# Minibinder designs against a CdiI immunity protein

The target was a CdiI immunity protein domain-containing protein.

Target sequence: MTVPTYSVADRFASWERLICRLEPGWDGDDFYPISAYDNDLDSRDALDQVMRALPEEANEGPLGQLLARLDTRFRAATVPDPELSLRPWVRPTTERPEEELGEWWKRKPVRVPWPE

Starting binder sequence: SELKNLLLLIYRKMGNPFKFMVMFRDFIYFMFGKDVASRVKSKLLEYIKKADNMSEKDIEKAIDYILNLLKDEVEKKEKKALKDLRKFKKMLQ

This is the structural model for those sequences.
Amino acid sequence: MTVPTYSVADRFASWERLICRLEPGWDGDDFYPISAYDNDLDSRDALDQVMRALPEEANEGPLGQLLARLDTRFRAATVPDPELSLRPWVRPTTERPEEELGEWWKRKPVRVPWPE
Amino acid sequence: SELKNLLLLIYRKMGNPFKFMVMFRDFIYFMFGKDVASRVKSKLLEYIKKADNMSEKDIEKAIDYILNLLKDEVEKKEKKALKDLRKFKKMLQ
């Protein structure tokens, strides 16, 4: 059995690519359904766990700085979603109380990247 | 059928009934288009809403039911559907 290797770099790439899809100027025409968006948010959960498992100073180092820059871009491309309007379609793989969820589950894109 | 078996394989790999049902809806829309998919939209929404309480057997029955409702379309496009589903599966990994 061949198991796909999901590296930290792969998870950062997934997060960055999602962000690019949300930003003005995205010109891709590939099929990107809401289930793919849901999966990409799980990648951010995975990155959260990676950063928690690293020594605390890693948050101030290159990985933490990259993640902070990406998160800033994500926030700029989204708005708070206090009604959790995407929950009929979008949920973390590991359910947690709302206050324990990363902010990415509680925001919605300004420009929706998936087809209706 | 081979399409049903591949969908069940994907469900087993995902291990999450809710995420599978949302993906299954997305696949139906992708494969058959909005007009054909609209014929099963309400049922897909029903399955998504109750997905957390669906066993693997329930998932299998849901797949059978939806594919049977779209039987003529499935028969016309079975080779394409299998090709696209394998591509769709790779997108989720």
């Amino acid at each position: 059995m061949t198991v796909p290797t999901y590296s930290v770099a792969d998870r950062f790439a997934s997060w960055e690519r999602l962000i690019c899809r949300l930003e003005p100027g995205w010109d891709g025409d590939d099929f990107y359904p809401i289930s793919a968006y849901d999966n990409d948010l799980d990648s951010r959960d995975a990155l959260d766990q990676v950063m928690r498992a690293l020594p605390e100073e890693a948050n101030e180092g290159p990985l933490g700085q990259l993640l902070a820059r990406l998160d800033t871009r994500f926030r700029a491309a989204t708005v708070p979603d206090p009604e959790l309007s995407l929950r009929p379609w979008v949920r973390p793989t590991t359910e947690r109380p709302e206050e324990e969820l990363g902010e990415w589950w509680k925001r919605k894109p300004v420009r929706v990247p998936w087809p209706e | 059928s081979e399409l049903k078996n591949l969908l069940l394989l994907i469900y087993r790999k995902m291990g999450n009934p809710f995420k599978f049902m949302v993906m299954f809806r997305d696949f139906i829309y992708f494969m058959f288009g909005k007009d054909v998919a609209s014929r099963v939209k309400s049922k897909l929404l029903e399955y998504i809403k109750k997905a957390d309480n669906m066993s693997e057997k329930d998932i299998e029955k849901a797949i059978d039911y939806i594919l049977n409702l779209l039987k003529d379309e499935v028969e016309k496009k079975e080779k394409k559907a299998l090709k696209d589903l394998r591509k769709f599966k790779k997108m989720l990994q």

All structures and binding outcomes here were predicted by computation, and none was measured.

Design 1. Incorporating M23N was predicted to reduce affinity. M23, in the binder's second helix, had only grazed target S35, yet the variant had no reliable pose. The short polar amide may have been a poor substitute for a flexible nonpolar chain, though so light a contact explained little.

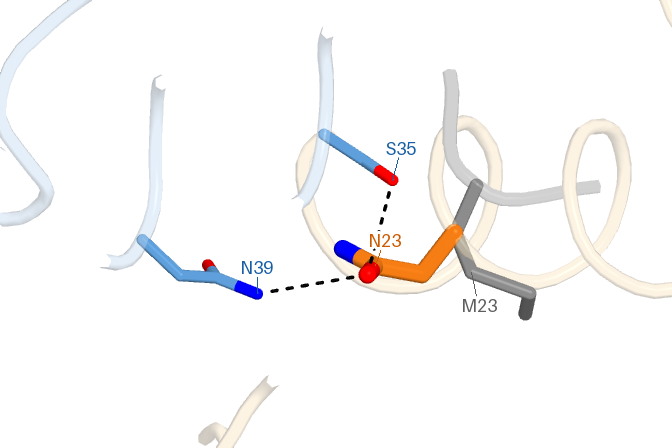
M23N near target S35 and N39, with the old side chain in gray, the new one in orange and target residues in blue. In every panel, a dashed line is a polar contact in that particular model; a bond that most other predictions lack is treated as absent in the text.

Design 2. With K19R and F30V, both in helix 2, predicted binding went down. K19 had formed salt bridges with target D38 and D42, hydrogen-bonded to the R91 backbone and touched T93, while binder F30 had rested on target F31. The variant could not be placed with confidence. Arginine kept the charge but changed its geometry, and valine removed an aromatic ring; either could have been responsible.

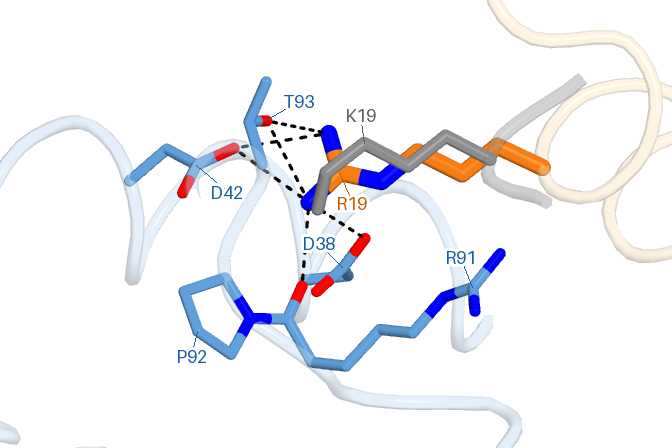
K19R with target D38, D42, R91 and T93.

Design 3. Pairing D26Y with Q93E was likely a setback. D26, in helix 2, had lain against target P33 and hydrogen-bonded to both the side chain and backbone of S35. Tyrosine gave up those bonds and spread over target F31, P33, I34 and P115. At the binder's C-terminus, E93 traded a backbone hydrogen bond to target Y6 for a salt bridge with R11. The pose shifted, and the new contacts apparently did not repay the losses.

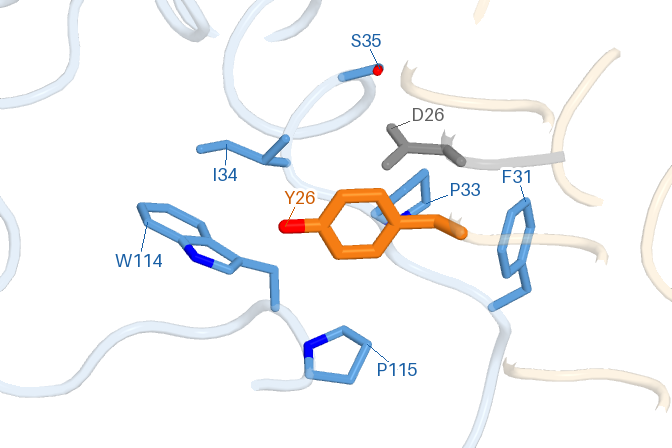
D26Y with target F31, P33, I34, S35 and P115.

Design 4. Modeling suggested that F18L with F30D loosened binding greatly relative to the parent. F18, in helix 2, had packed against target P88, W89 and R91, and binder F30 against target F31. No dependable pose remained. Removing two rings, and putting a charge in place of one, plausibly weakened both nonpolar patches.

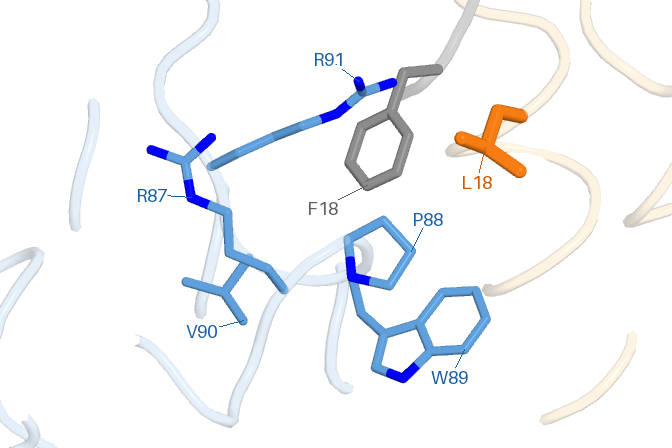
F18L with target P88, W89 and R91.

Design 5. Introducing R25A was expected to lower affinity. R25, in helix 2, had leaned on target W89, whereas alanine made no lasting contact. The binder moved: M23 gained target F31 and P33, but K19 and D26 lost their hydrogen bonds to the target backbone. The long arginine may have helped hold the original orientation.

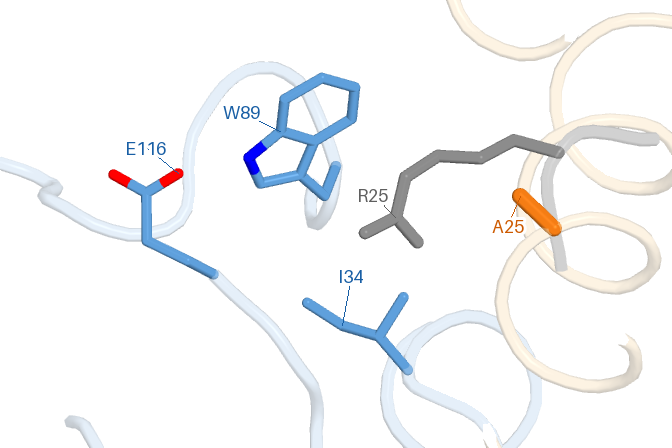
R25A with target I34, W89 and E116.

Design 6. For R25I, the direction of predicted binding was downward. Isoleucine also failed to keep the contact with target W89. In the shifted pose, binder I48 left W89 too, and D26 exchanged its bonds to target S35 for one to the I34 backbone. Taken with alanine, this suggested that a shorter nonpolar side chain could not replace arginine here.

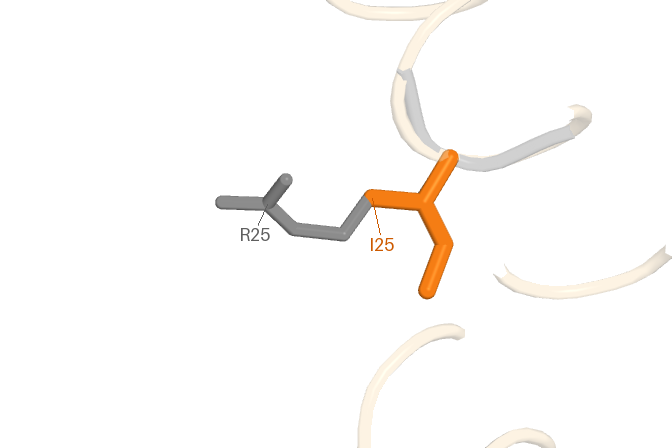
R25I, with the old binder laid onto the new pose and no target residue close enough to draw.

Design 7. D26K with L92F was likely a major setback. Lysine reversed the charge of the residue that had hydrogen-bonded to target S35, and phenylalanine enlarged a tail residue that had only brushed target N39. The model found no convincing pose. Loss of the aspartate's hydrogen bonds was a plausible cause, but the two mutations were not separated.

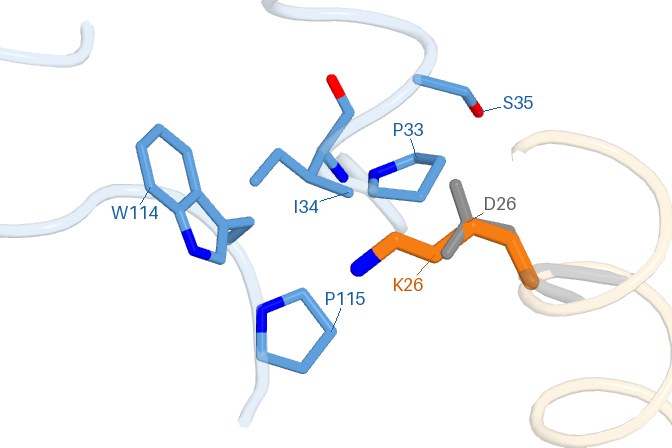
D26K laid onto the parent's pose, with target P33, I34, S35 and P115.

Design 8. The model indicated that M23R made binding much weaker than the parent's. The glancing contact with target S35 gave way to an uncertain pose. Since both asparagine and arginine had fared worse than methionine, the position probably favored nonpolar character.

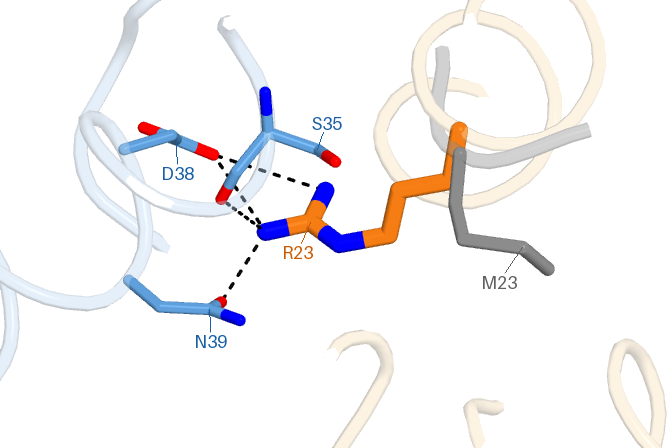
M23R with target S35, D38 and N39.

Design 9. Incorporating F30L was predicted to reduce affinity. Binder F30 had packed on target F31, and with leucine the complex had no trustworthy pose. Leucine was still hydrophobic, so the loss hinted that a flat ring mattered more than greasiness.

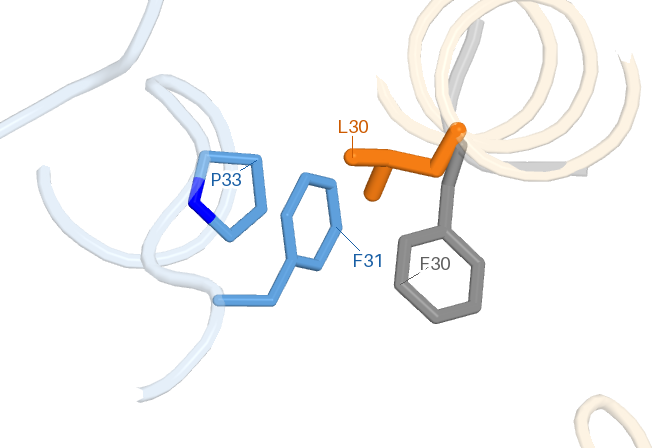
F30L laid onto the parent's pose, with target F31 and P33.

Design 10. With K19M and D26L, predicted binding fell steeply. Methionine could not form the lysine's salt bridges to target D38 and D42, nor leucine the aspartate's hydrogen bonds to S35. No pose was well supported, probably because two polar anchors had been removed at once.

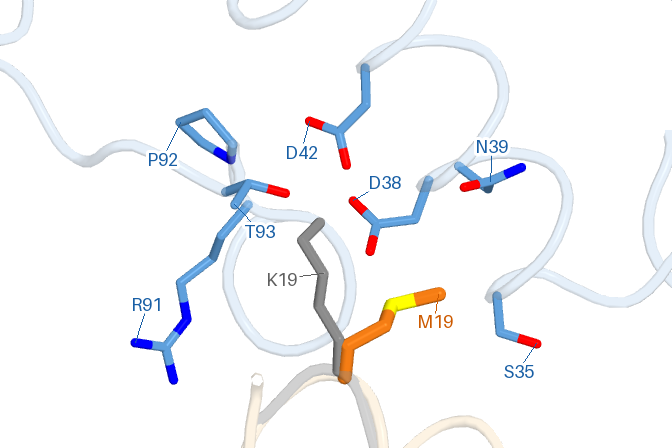
K19M laid onto the parent's pose, with target D38, D42, R91 and T93.

Design 11. D52Q with Q93M was likely an improvement, and this design became the parent. D52, in a binder loop, had formed a salt bridge with target R91; glutamine had no stable contact. M93 retained the backbone hydrogen bond to target Y6. The pose shifted, bringing binder M23 onto target F31 and P33 and R25 onto P115, while F18 and K19 lost R91 and K19 also lost D42. Packing around target F31 may have outweighed the polar losses, but this design alone could credit neither mutation.

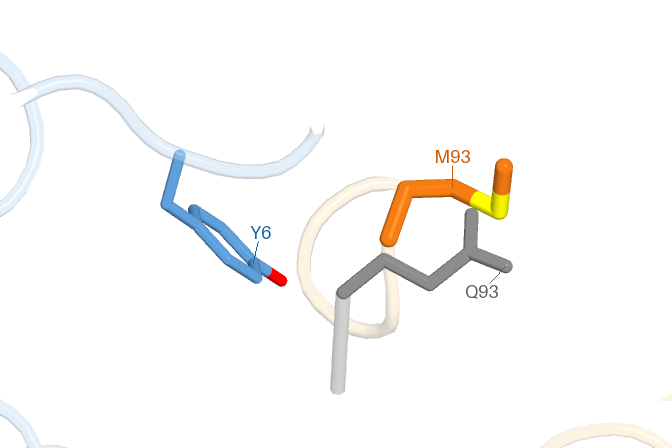
Q93M with target Y6.

Design 12. The modeled complex suggested that A81L loosened binding compared with the new parent. Neither alanine nor leucine at this helix 4 position held a contact with the target, so the effect was presumably indirect. The pose moved, restoring the F18 and K19 contacts just lost and giving up those that M23 and R25 had gained. This fitted the idea that the newer packing was worth more.

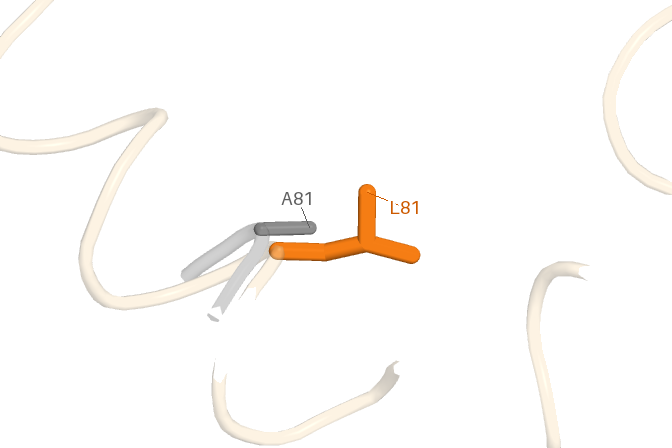
A81L, with the old binder laid onto the new pose and no target residue close enough to draw.

Design 13. Adding M14D and D26V was expected to cut affinity sharply. M14, in helix 1, had barely reached target S35. D26 in this parent sat on target P33 and hydrogen-bonded to the I34 backbone, which a valine side chain could not do. The variant had no credible pose, and the new charge at position 14 may also have contributed.

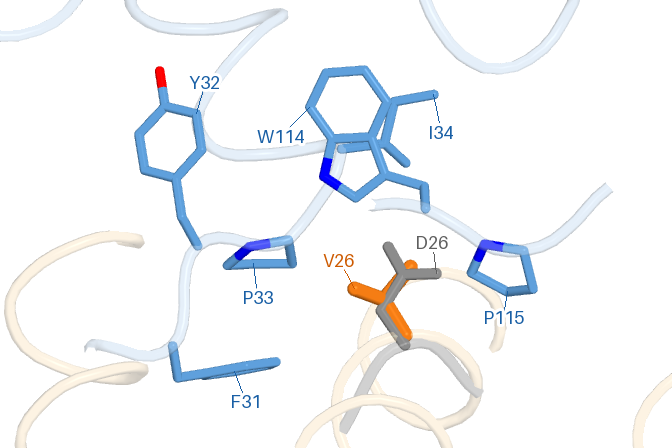
D26V laid onto the parent's pose, with target F31, P33, I34 and P115.

Design 14. For F27L with F30E, both in helix 2, predicted binding went far down. Both new residues still touched target F31, but position 30 lost its packing on target D29 and D30. New hydrogen bonds from binder K19 to target S35 and R91 did not compensate. Target F31 had lost two aromatic partners, and the glutamate may have been repelled by the neighboring aspartates.

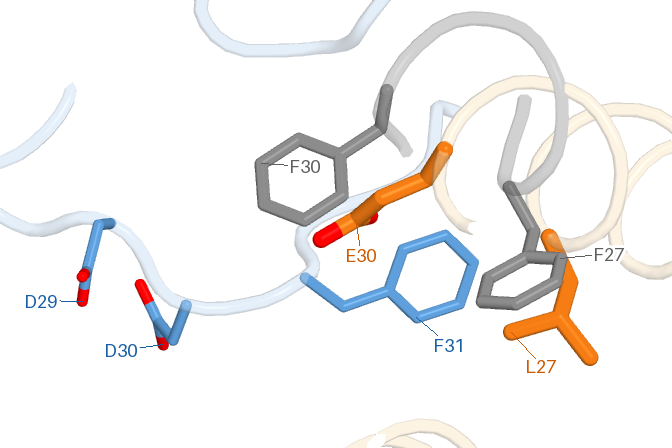
F30E and F27L with target D29, D30 and F31.

Design 15. F30H was likely an improvement and was carried forward. Histidine kept the contacts with target D30 and F31, dropped D29 and reached P115. Binder D26 gained target F31 and P115, Y29 moved from P115 to E116, and R25 left P115. Unlike valine, leucine, aspartate or glutamate, histidine preserved a flat ring, and its polarity may have suited this acidic loop better than phenylalanine.

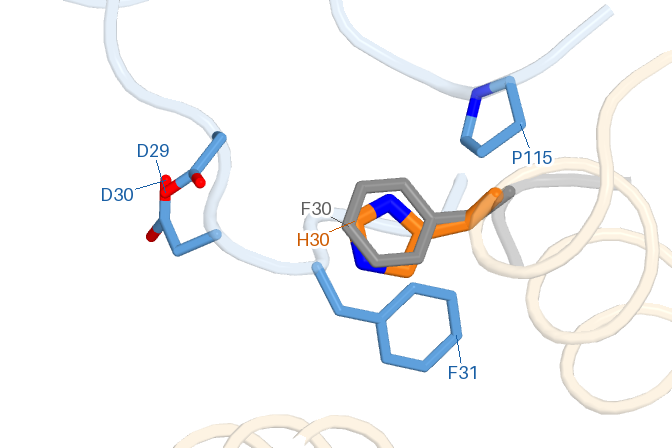
F30H with target D29, D30, F31 and P115.

Design 16. The model suggested that M93Q, which restored the starting residue, weakened binding relative to the parent. Glutamine still packed against target Y6 but lost the backbone hydrogen bond to it, and binder D26 and Y29 lost their recent gains. This supported methionine in this background, perhaps because its nonpolar chain seated the tail better against the tyrosine.

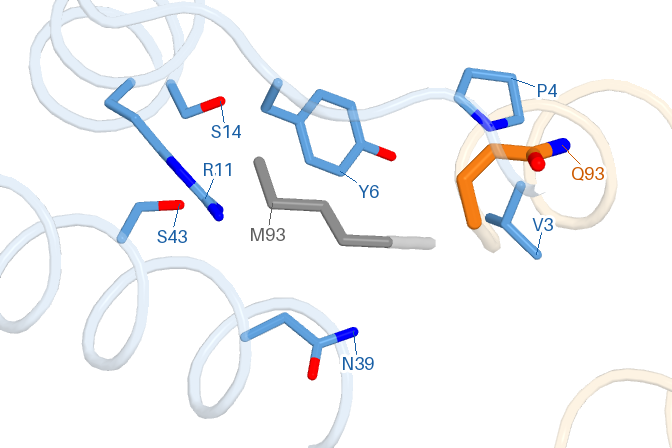
M93Q with target Y6, R11, S14 and N39.

The best overall was design 15, which carried D52Q, Q93M and F30H. It had a confidently modeled interface and was predicted to bind far better than the start.

Final binder sequence: SELKNLLLLIYRKMGNPFKFMVMFRDFIYHMFGKDVASRVKSKLLEYIKKAQNMSEKDIEKAIDYILNLLKDEVEKKEKKALKDLRKFKKMLM

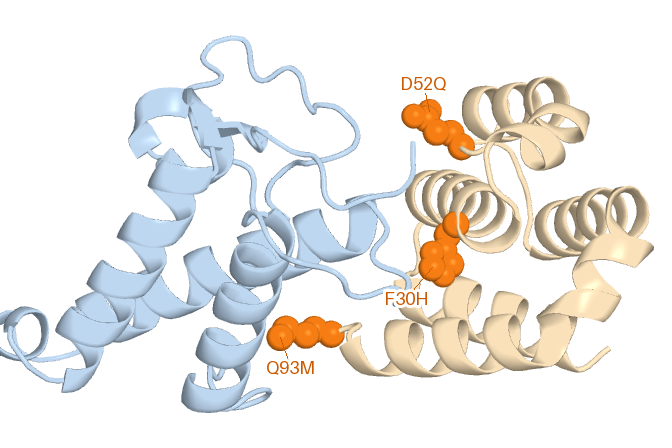
The final complex, with the target in pale blue, the binder in pale orange and side chains that differ from the start as orange spheres.

The predictions favored a binder whose helices 2 and 4 enclosed target F31 and P33 with mostly nonpolar side chains, notably M23, F27, L85 and F88. Position 30 did best with a ring, preferably histidine. Binder F18 and V22 covered target W89, and methionine was preferred to glutamine at position 93, beside target Y6. Polar support came from binder K19 and K87, paired with target D38 and D30, and from binder D26, bonded to the target I34 backbone. The salt bridges to target R91 and D42 were dispensable.

The predictions disfavored asparagine or arginine at binder position 23, alanine or isoleucine at 25, and leucine at 30 or 81. Acids at 30 and every replacement of F18, K19, D26 or F27 also fared worse, though these were tried only alongside another mutation.